# Substitutions in a nanobody designed against an ArsR-type protein

The target was an HTH ArsR-type domain-containing protein from Candidatus Bathyarchaeota.

Target sequence: MRKVRNVKTGLKARTKILFALEKESYNALFLSNISSLSYSVVLYHLNLLKKENIVKRGRKRPYYWLLTGIGQKKLIP

Starting nanobody: QVQLQESGGGLVQPGGSLRLSCAASGRTVSESIVSWFRQAPGKEREFVAVAFWSRGKTFYADSVQGRFTVSRDDAKNTVYLQMNSLKPEDTAVYYCAIFTGRGGSGGKTYWGQGTQVTVSA

Computed backbone of the complex, before any changes:
Amino acid sequence: MRKVRNVKTGLKARTKILFALEKESYNALFLSNISSLSYSVVLYHLNLLKKENIVKRGRKRPYYWLLTGIGQKKLIP
Amino acid sequence: QVQLQESGGGLVQPGGSLRLSCAASGRTVSESIVSWFRQAPGKEREFVAVAFWSRGKTFYADSVQGRFTVSRDDAKNTVYLQMNSLKPEDTAVYYCAIFTGRGGSGGKTYWGQGTQVTVSA
Repeated sequence: MRKVRNVKTGLKARTKILFALEKESYNALFLSNISSLSYSVVLYHLNLLKKENIVKRGRKRPYYWLLTGIGQKKLIP
Repeated sequence: QVQLQESGGGLVQPGGSLRLSCAASGRTVSESIVSWFRQAPGKEREFVAVAFWSRGKTFYADSVQGRFTVSRDDAKNTVYLQMNSLKPEDTAVYYCAIFTGRGGSGGKTYWGQGTQVTVSA
């Protein structure tokens, strides 16, 4: 059970995106729906995570996002 | 072939409680990202909760945080939404949803038919 916490919007958004990508890839629109974040906020976080080599985007539409090997290690607490 | 069936809605007094059920077939709920949404008349569908079972985490909309709890019963392949301290503002049709990724299903969203919750004196 998650306790009440003071989490900045960016950390909560990043956490939801990473949790969603743990087992399956999703496009940004689906991640928006899963996380209840706007499409632009989801893309912002995805591009930051991509710069960190935590996620990558598929090359072909619809663009699916998935965790890299580094990203999978980040989910192992 | 994923099918979702909500139940448990009804009329309840302010301050009361209800437990909604989302029975699933065609996909195991414990292996899925499961969400609850609601839609009041004349309003857009809004997020209520999303469960990430493998992380033991559920995120709630601010308006329901501390009052609603998501759980599951794996033997029945059913997800529950326990709603306590209900307010008139919680009046809506409630939907469960399963989101699938690119894997075998091709990235689809499956919705139930919805169950009506009415909170009125």

Every structure and binding outcome here was predicted from a modelled interface, not measured. Residues are numbered sequentially along each chain, without an antibody numbering scheme.

The starting nanobody laid Ile33 (CDR1), Phe52 and Phe59 (CDR2) and Phe99 (CDR3) against a largely hydrophobic helical surface around target Phe19, Ala20 and Ile34. Its Arg27 and Arg55 formed salt bridges with target Glu24 and Glu22, respectively, while the CDR3 backbone hydrogen-bonded to a target loop at Glu24 and Ser25.

1. F52Y+R102V changed Phe52, which lay against target Phe19, Ala20 and Ile34, and CDR3 Arg102, which touched target Tyr64 and shared a backbone hydrogen bond with Ser25. Introducing the pair was predicted to lower binding sharply, so the starting design remained the parent sequence. No reliable pose emerged. A hydroxyl may suit that nonpolar patch poorly, but either substitution could have been responsible.

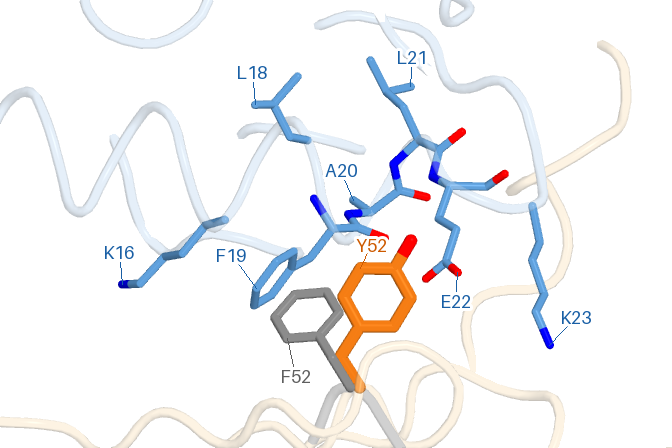
F52Y laid onto the parent pose near target Phe19 and Ala20, with the old side chain gray, the new one orange and target residues blue. Dashes in these pictures mark polar contacts in a single prediction; the text goes by what most predictions agree on, which may be fewer bonds.

2. I33V+F99L+G107R altered Ile33, which touched target Ala20, Tyr26 and Ile34; Phe99, which touched Asn33 and Ile34; and CDR3 Gly107, which grazed Phe30. Together they appeared binding-neutral in the model and were not kept. The nanobody shifted, bringing Val33 and Leu99 onto target Phe30 and Arg107 onto Tyr26 and Tyr64. New packing may have offset losses such as the hydrogen bond from Ser54 to target Glu22.

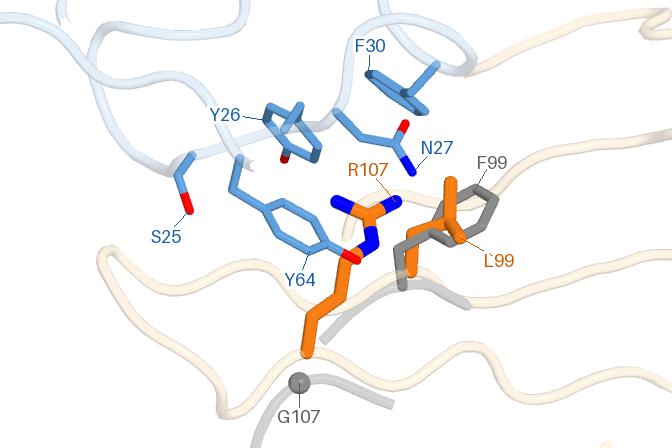
F99L and G107R near target Tyr26, Phe30 and Tyr64, with the parent laid onto the new pose.

3. F52H+F99M+G101T replaced both phenylalanines touching target Ile34, along with CDR3 Gly101, whose backbone bonded to target Glu24. The variant's affinity was estimated to be far below that of the parent sequence, and it was dropped. Its placement was uncertain. Polar histidine and flexible methionine may have packed less well, or threonine may have strained the loop.

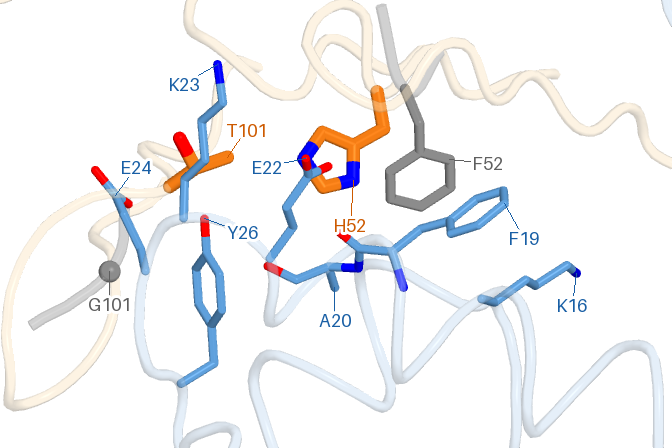
F52H and G101T laid onto the parent pose near target Phe19, Ala20 and Glu24.

4. F59W+R102Y enlarged Phe59, which rested on target Lys16 and Phe19, and replaced Arg102 beside target Ser25 and Tyr64. The pair gave a severely compromised predicted affinity and was set aside. Without a dependable pose, the contacts could not explain the loss.

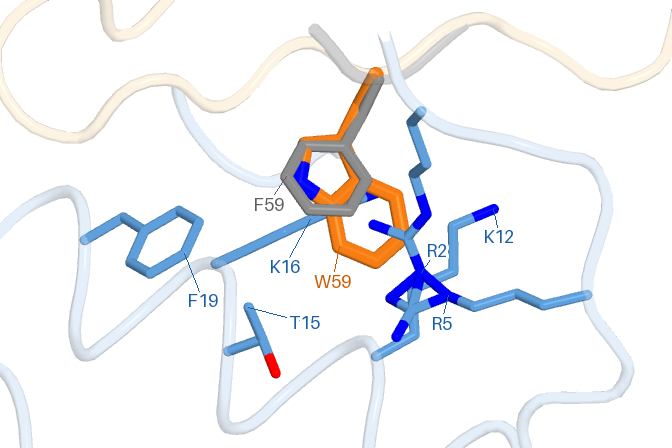
F59W laid onto the parent pose near target Lys16 and Phe19.

5. F59D put a carboxylate where the ring had met target Lys16 and Phe19. The complex was predicted to hold far less tightly, and the parent sequence stood. No clear binding arrangement was found. Although aspartate can pair with lysine, this site probably depended on nonpolar contact with target Phe19 and the hydrocarbon stem of Lys16.

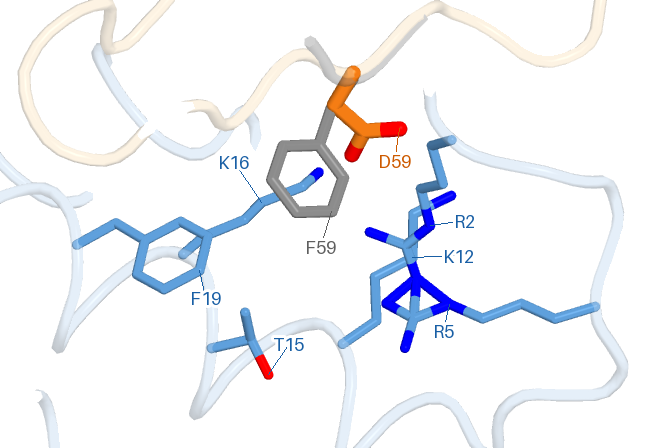
F59D laid onto the parent pose near target Lys12, Lys16 and Phe19.

6. T28P changed a CDR1 threonine that had no steady target contact. Introducing it was predicted to leave binding about the same, and it was not retained. Proline also stayed clear of the target, suggesting that this position mattered little to the interface.

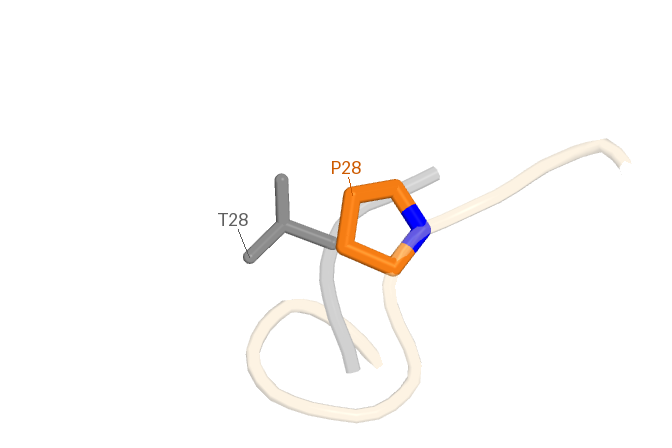
T28P, with no target residue close enough to draw.

7. T58V+F99Y changed CDR2 Thr58, which made no lasting contact, and added a hydroxyl to Phe99 beside target Asn33 and Ile34. Together they appeared to disfavor binding strongly in the model and were discarded. No trustworthy pose resulted. Burying an unpaired hydroxyl could have been costly, although tyrosine was not tested alone.

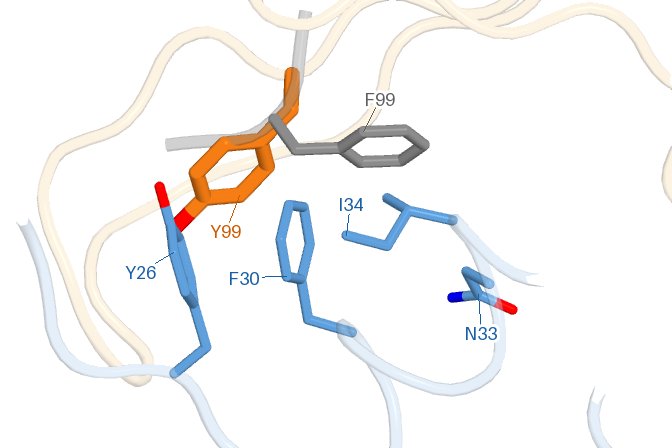
F99Y near target Phe30, Asn33 and Ile34.

8. K57R+F99W+G107P changed CDR2 Lys57, which lay on target Phe19; Phe99, on Asn33 and Ile34; and Gly107, at the edge of Phe30. Affinity was estimated to be higher, and this variant became the parent sequence. Arg57 still touched target Phe19, Trp99 added Phe30 to the earlier contacts, and Pro107 met Phe30 and Tyr64. A broader ring and a stiffer loop plausibly covered this aromatic patch better, but no single substitution could be credited.

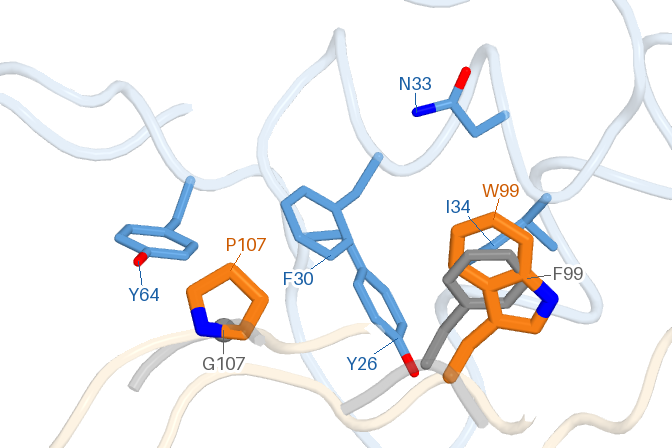
F99W and G107P near target Phe30, Asn33, Ile34 and Tyr64.

9. T100V+R102Y+G106V altered CDR3, where Thr100 brushed target Glu24 and Tyr26, Arg102 engaged Ser25 and Tyr64, and Gly106 skimmed Tyr64. The set gave a greatly compromised predicted affinity and was not kept. The model could not place the variant reliably. Every variant replacing Arg102 had fared poorly, hinting that it mattered, though other substitutions always came with it.

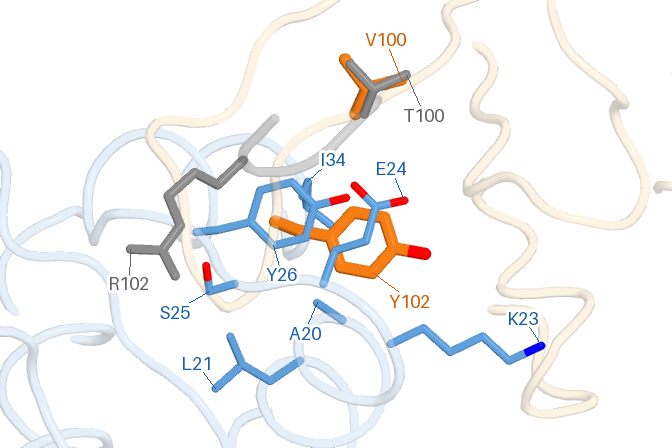
R102Y and T100V laid onto the parent pose near target Glu24, Ser25 and Tyr26.

10. W53L shrank a CDR2 tryptophan that had no steady target contact. The complex was predicted to hold far more tightly, and the variant became the parent sequence. Leu53 made no steady contact either, so contacts did not explain the gain. Perhaps the smaller residue helped the loop position its neighbors Phe52 and Ser54.

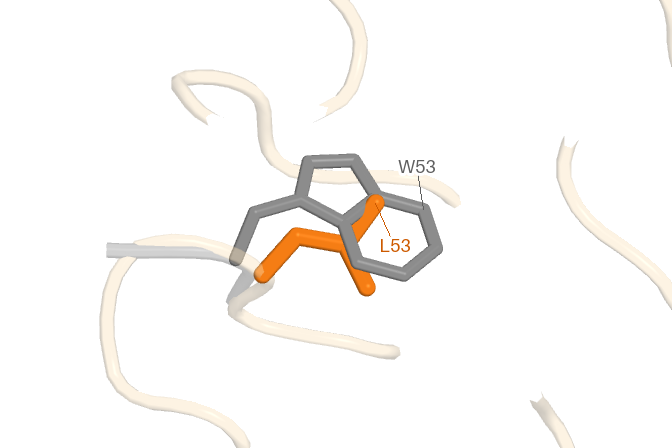
W53L, with no target residue close enough to draw.

11. W99M replaced the ring spanning target Phe30, Asn33 and Ile34. Introducing it was predicted to lower binding greatly, so Trp99 stayed. No convincing pose remained. Methionine is hydrophobic, but its narrow, flexible chain probably could not reproduce the broad face of tryptophan.

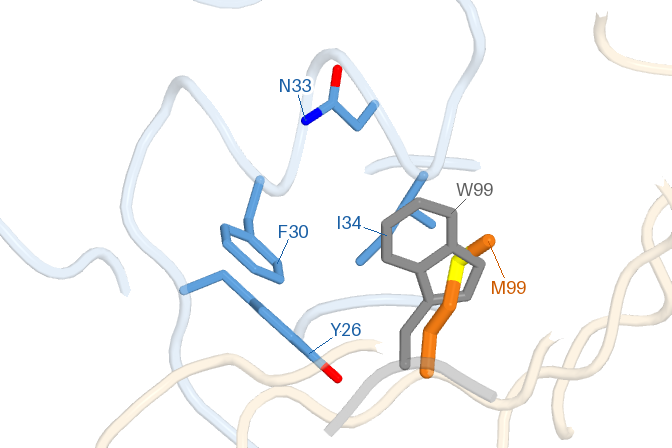
W99M laid onto the parent pose near target Phe30, Asn33 and Ile34.

12. R55L+T58V changed the noncontacting Thr58 and CDR2 Arg55, which touched target Phe19 and Leu75, formed a salt bridge with Glu22 and bonded to the Leu75 backbone. The pair appeared to favor binding in the model and entered the parent sequence. Leu55 lay against target Phe19 and Glu22, Ser54 gained contact with target Lys23, and Val58 made no steady contact. Nonpolar packing may have outweighed polar bonds that compete with water, though valine could have helped indirectly.

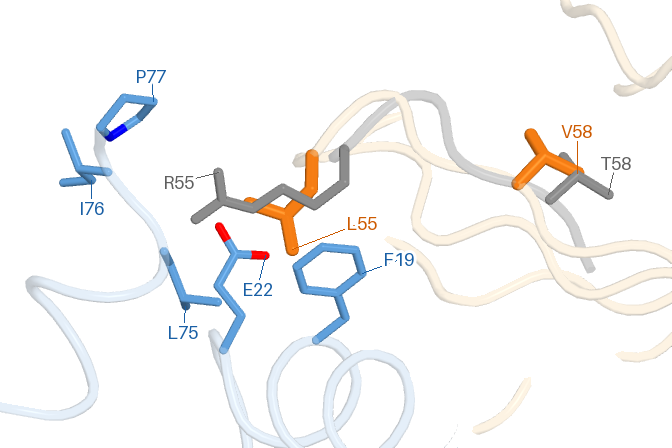
R55L and T58V, with target Phe19, Glu22 and Leu75.

13. G101A+G103L gave side chains to two CDR3 glycines: Gly101, by now bonded through its backbone to target Glu24 and Tyr26, and Gly103, which grazed Glu24. Affinity was estimated to be far below that of the parent sequence, which was retained. Ala101 kept the Glu24 bond but only rested against Tyr26, and Leu103 brushed target Ser25. The pose shifted, costing Arg102 its contacts and bringing CDR2 to target Val4 and Arg5, with Arg57 near the latter's like charge. The loop may have needed glycine's small size or flexibility.

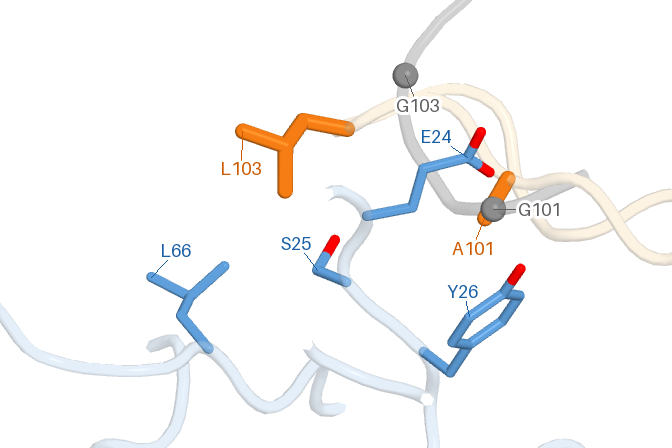
G101A and G103L near target Glu24, Ser25 and Tyr26.

14. L55I+P107D changed Leu55, on target Phe19 and Glu22, and Pro107, on target Phe30 and Tyr64. The pair gave a badly compromised predicted affinity and was dropped. In a shifted pose, Ile55 touched target Glu22 and Lys23, Asp107 had no steady partner, and Arg27 lost its salt bridge. Aspartate probably suited the aromatic patch poorly, though isoleucine's different branching may also have mattered.

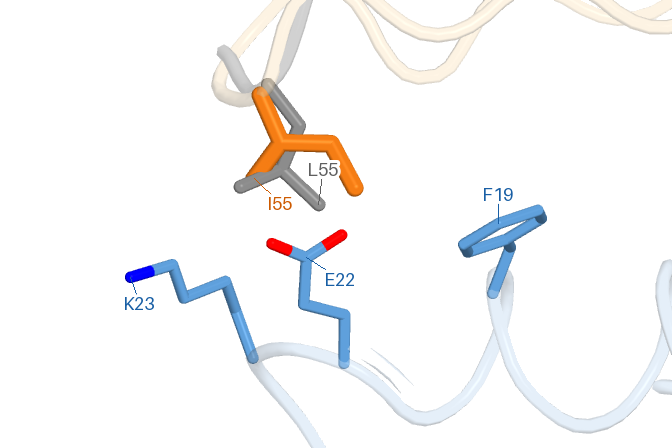
L55I near target Phe19, Glu22 and Lys23, with the parent laid onto the new pose.

15. F59V+W99I replaced Phe59, which now touched target Lys12, Thr15, Lys16 and Phe19, and Trp99, on target Phe30, Asn33 and Ile34. The complex was predicted to hold far less tightly, leaving the parent sequence unchanged. The pose was unresolved, and the short, branched side chains probably could not span the surfaces the rings had covered.

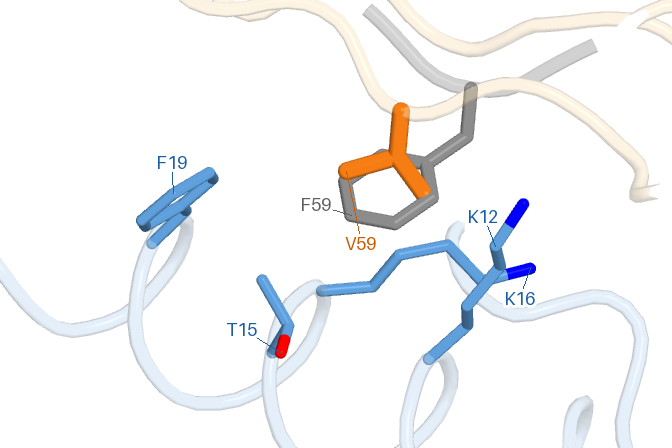
F59V near target Lys12, Thr15, Lys16 and Phe19.

16. V50L+F52S enlarged CDR2 Val50, which lightly touched target Lys16 and Ile34, and shrank Phe52, which lay on target Lys16, Phe19, Ala20 and Ile34. Introducing both was predicted to lower binding steeply, and neither was kept. No reliable arrangement emerged. Serine likely left a gap in the hydrophobic center that leucine could not fill.

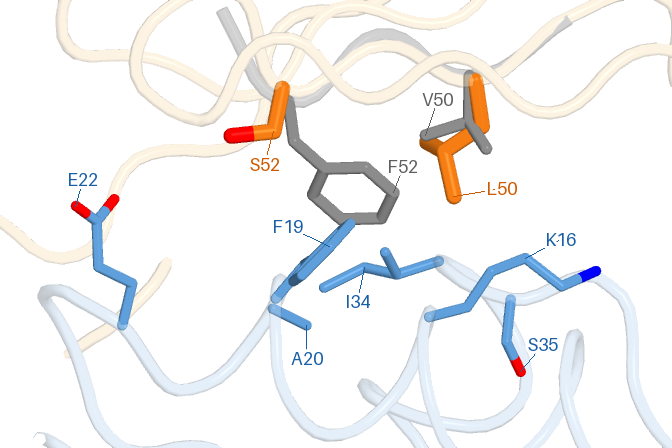
F52S and V50L laid onto the parent pose near target Lys16, Phe19, Ala20 and Ile34.

The best design was variant 12, carrying W53L+R55L+K57R+T58V+F99W+G107P. It had a confidently modelled interface and was predicted to bind far better than the start.

Final sequence: QVQLQESGGGLVQPGGSLRLSCAASGRTVSESIVSWFRQAPGKEREFVAVAFLSLGRVFYADSVQGRFTVSRDDAKNTVYLQMNSLKPEDTAVYYCAIWTGRGGSGPKTYWGQGTQVTVSA

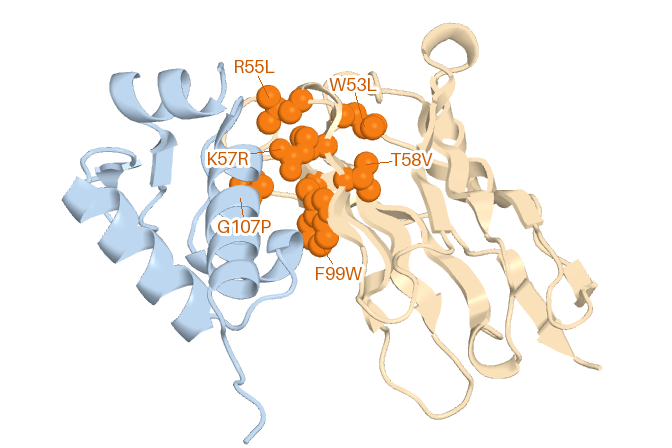
The final complex, with the target pale blue, the nanobody pale orange and side chains that differ from the start as orange spheres.

Against this target, the predictions favored aromatic rings on the helical surface: Phe52 over target Phe19, Ala20 and Ile34, Phe59 along Lys16 and Phe19, and Trp99 across Phe30, Asn33 and Ile34. They also favored leucine at binder position 53 and, within combined substitutions, nonpolar Leu55 and Pro107. The best design kept polar links from Arg27 and Ser54 to the target's glutamates, and backbone bonds from Gly101 and Arg102 to its Glu24–Tyr26 loop.

The predictions most directly disfavored aspartate at binder position 59 and methionine at 99. On the less certain evidence of combined substitutions, they also argued against more polar residues at 52, tyrosine at 99, aspartate at 107, and replacing Gly101, Arg102 or Gly103.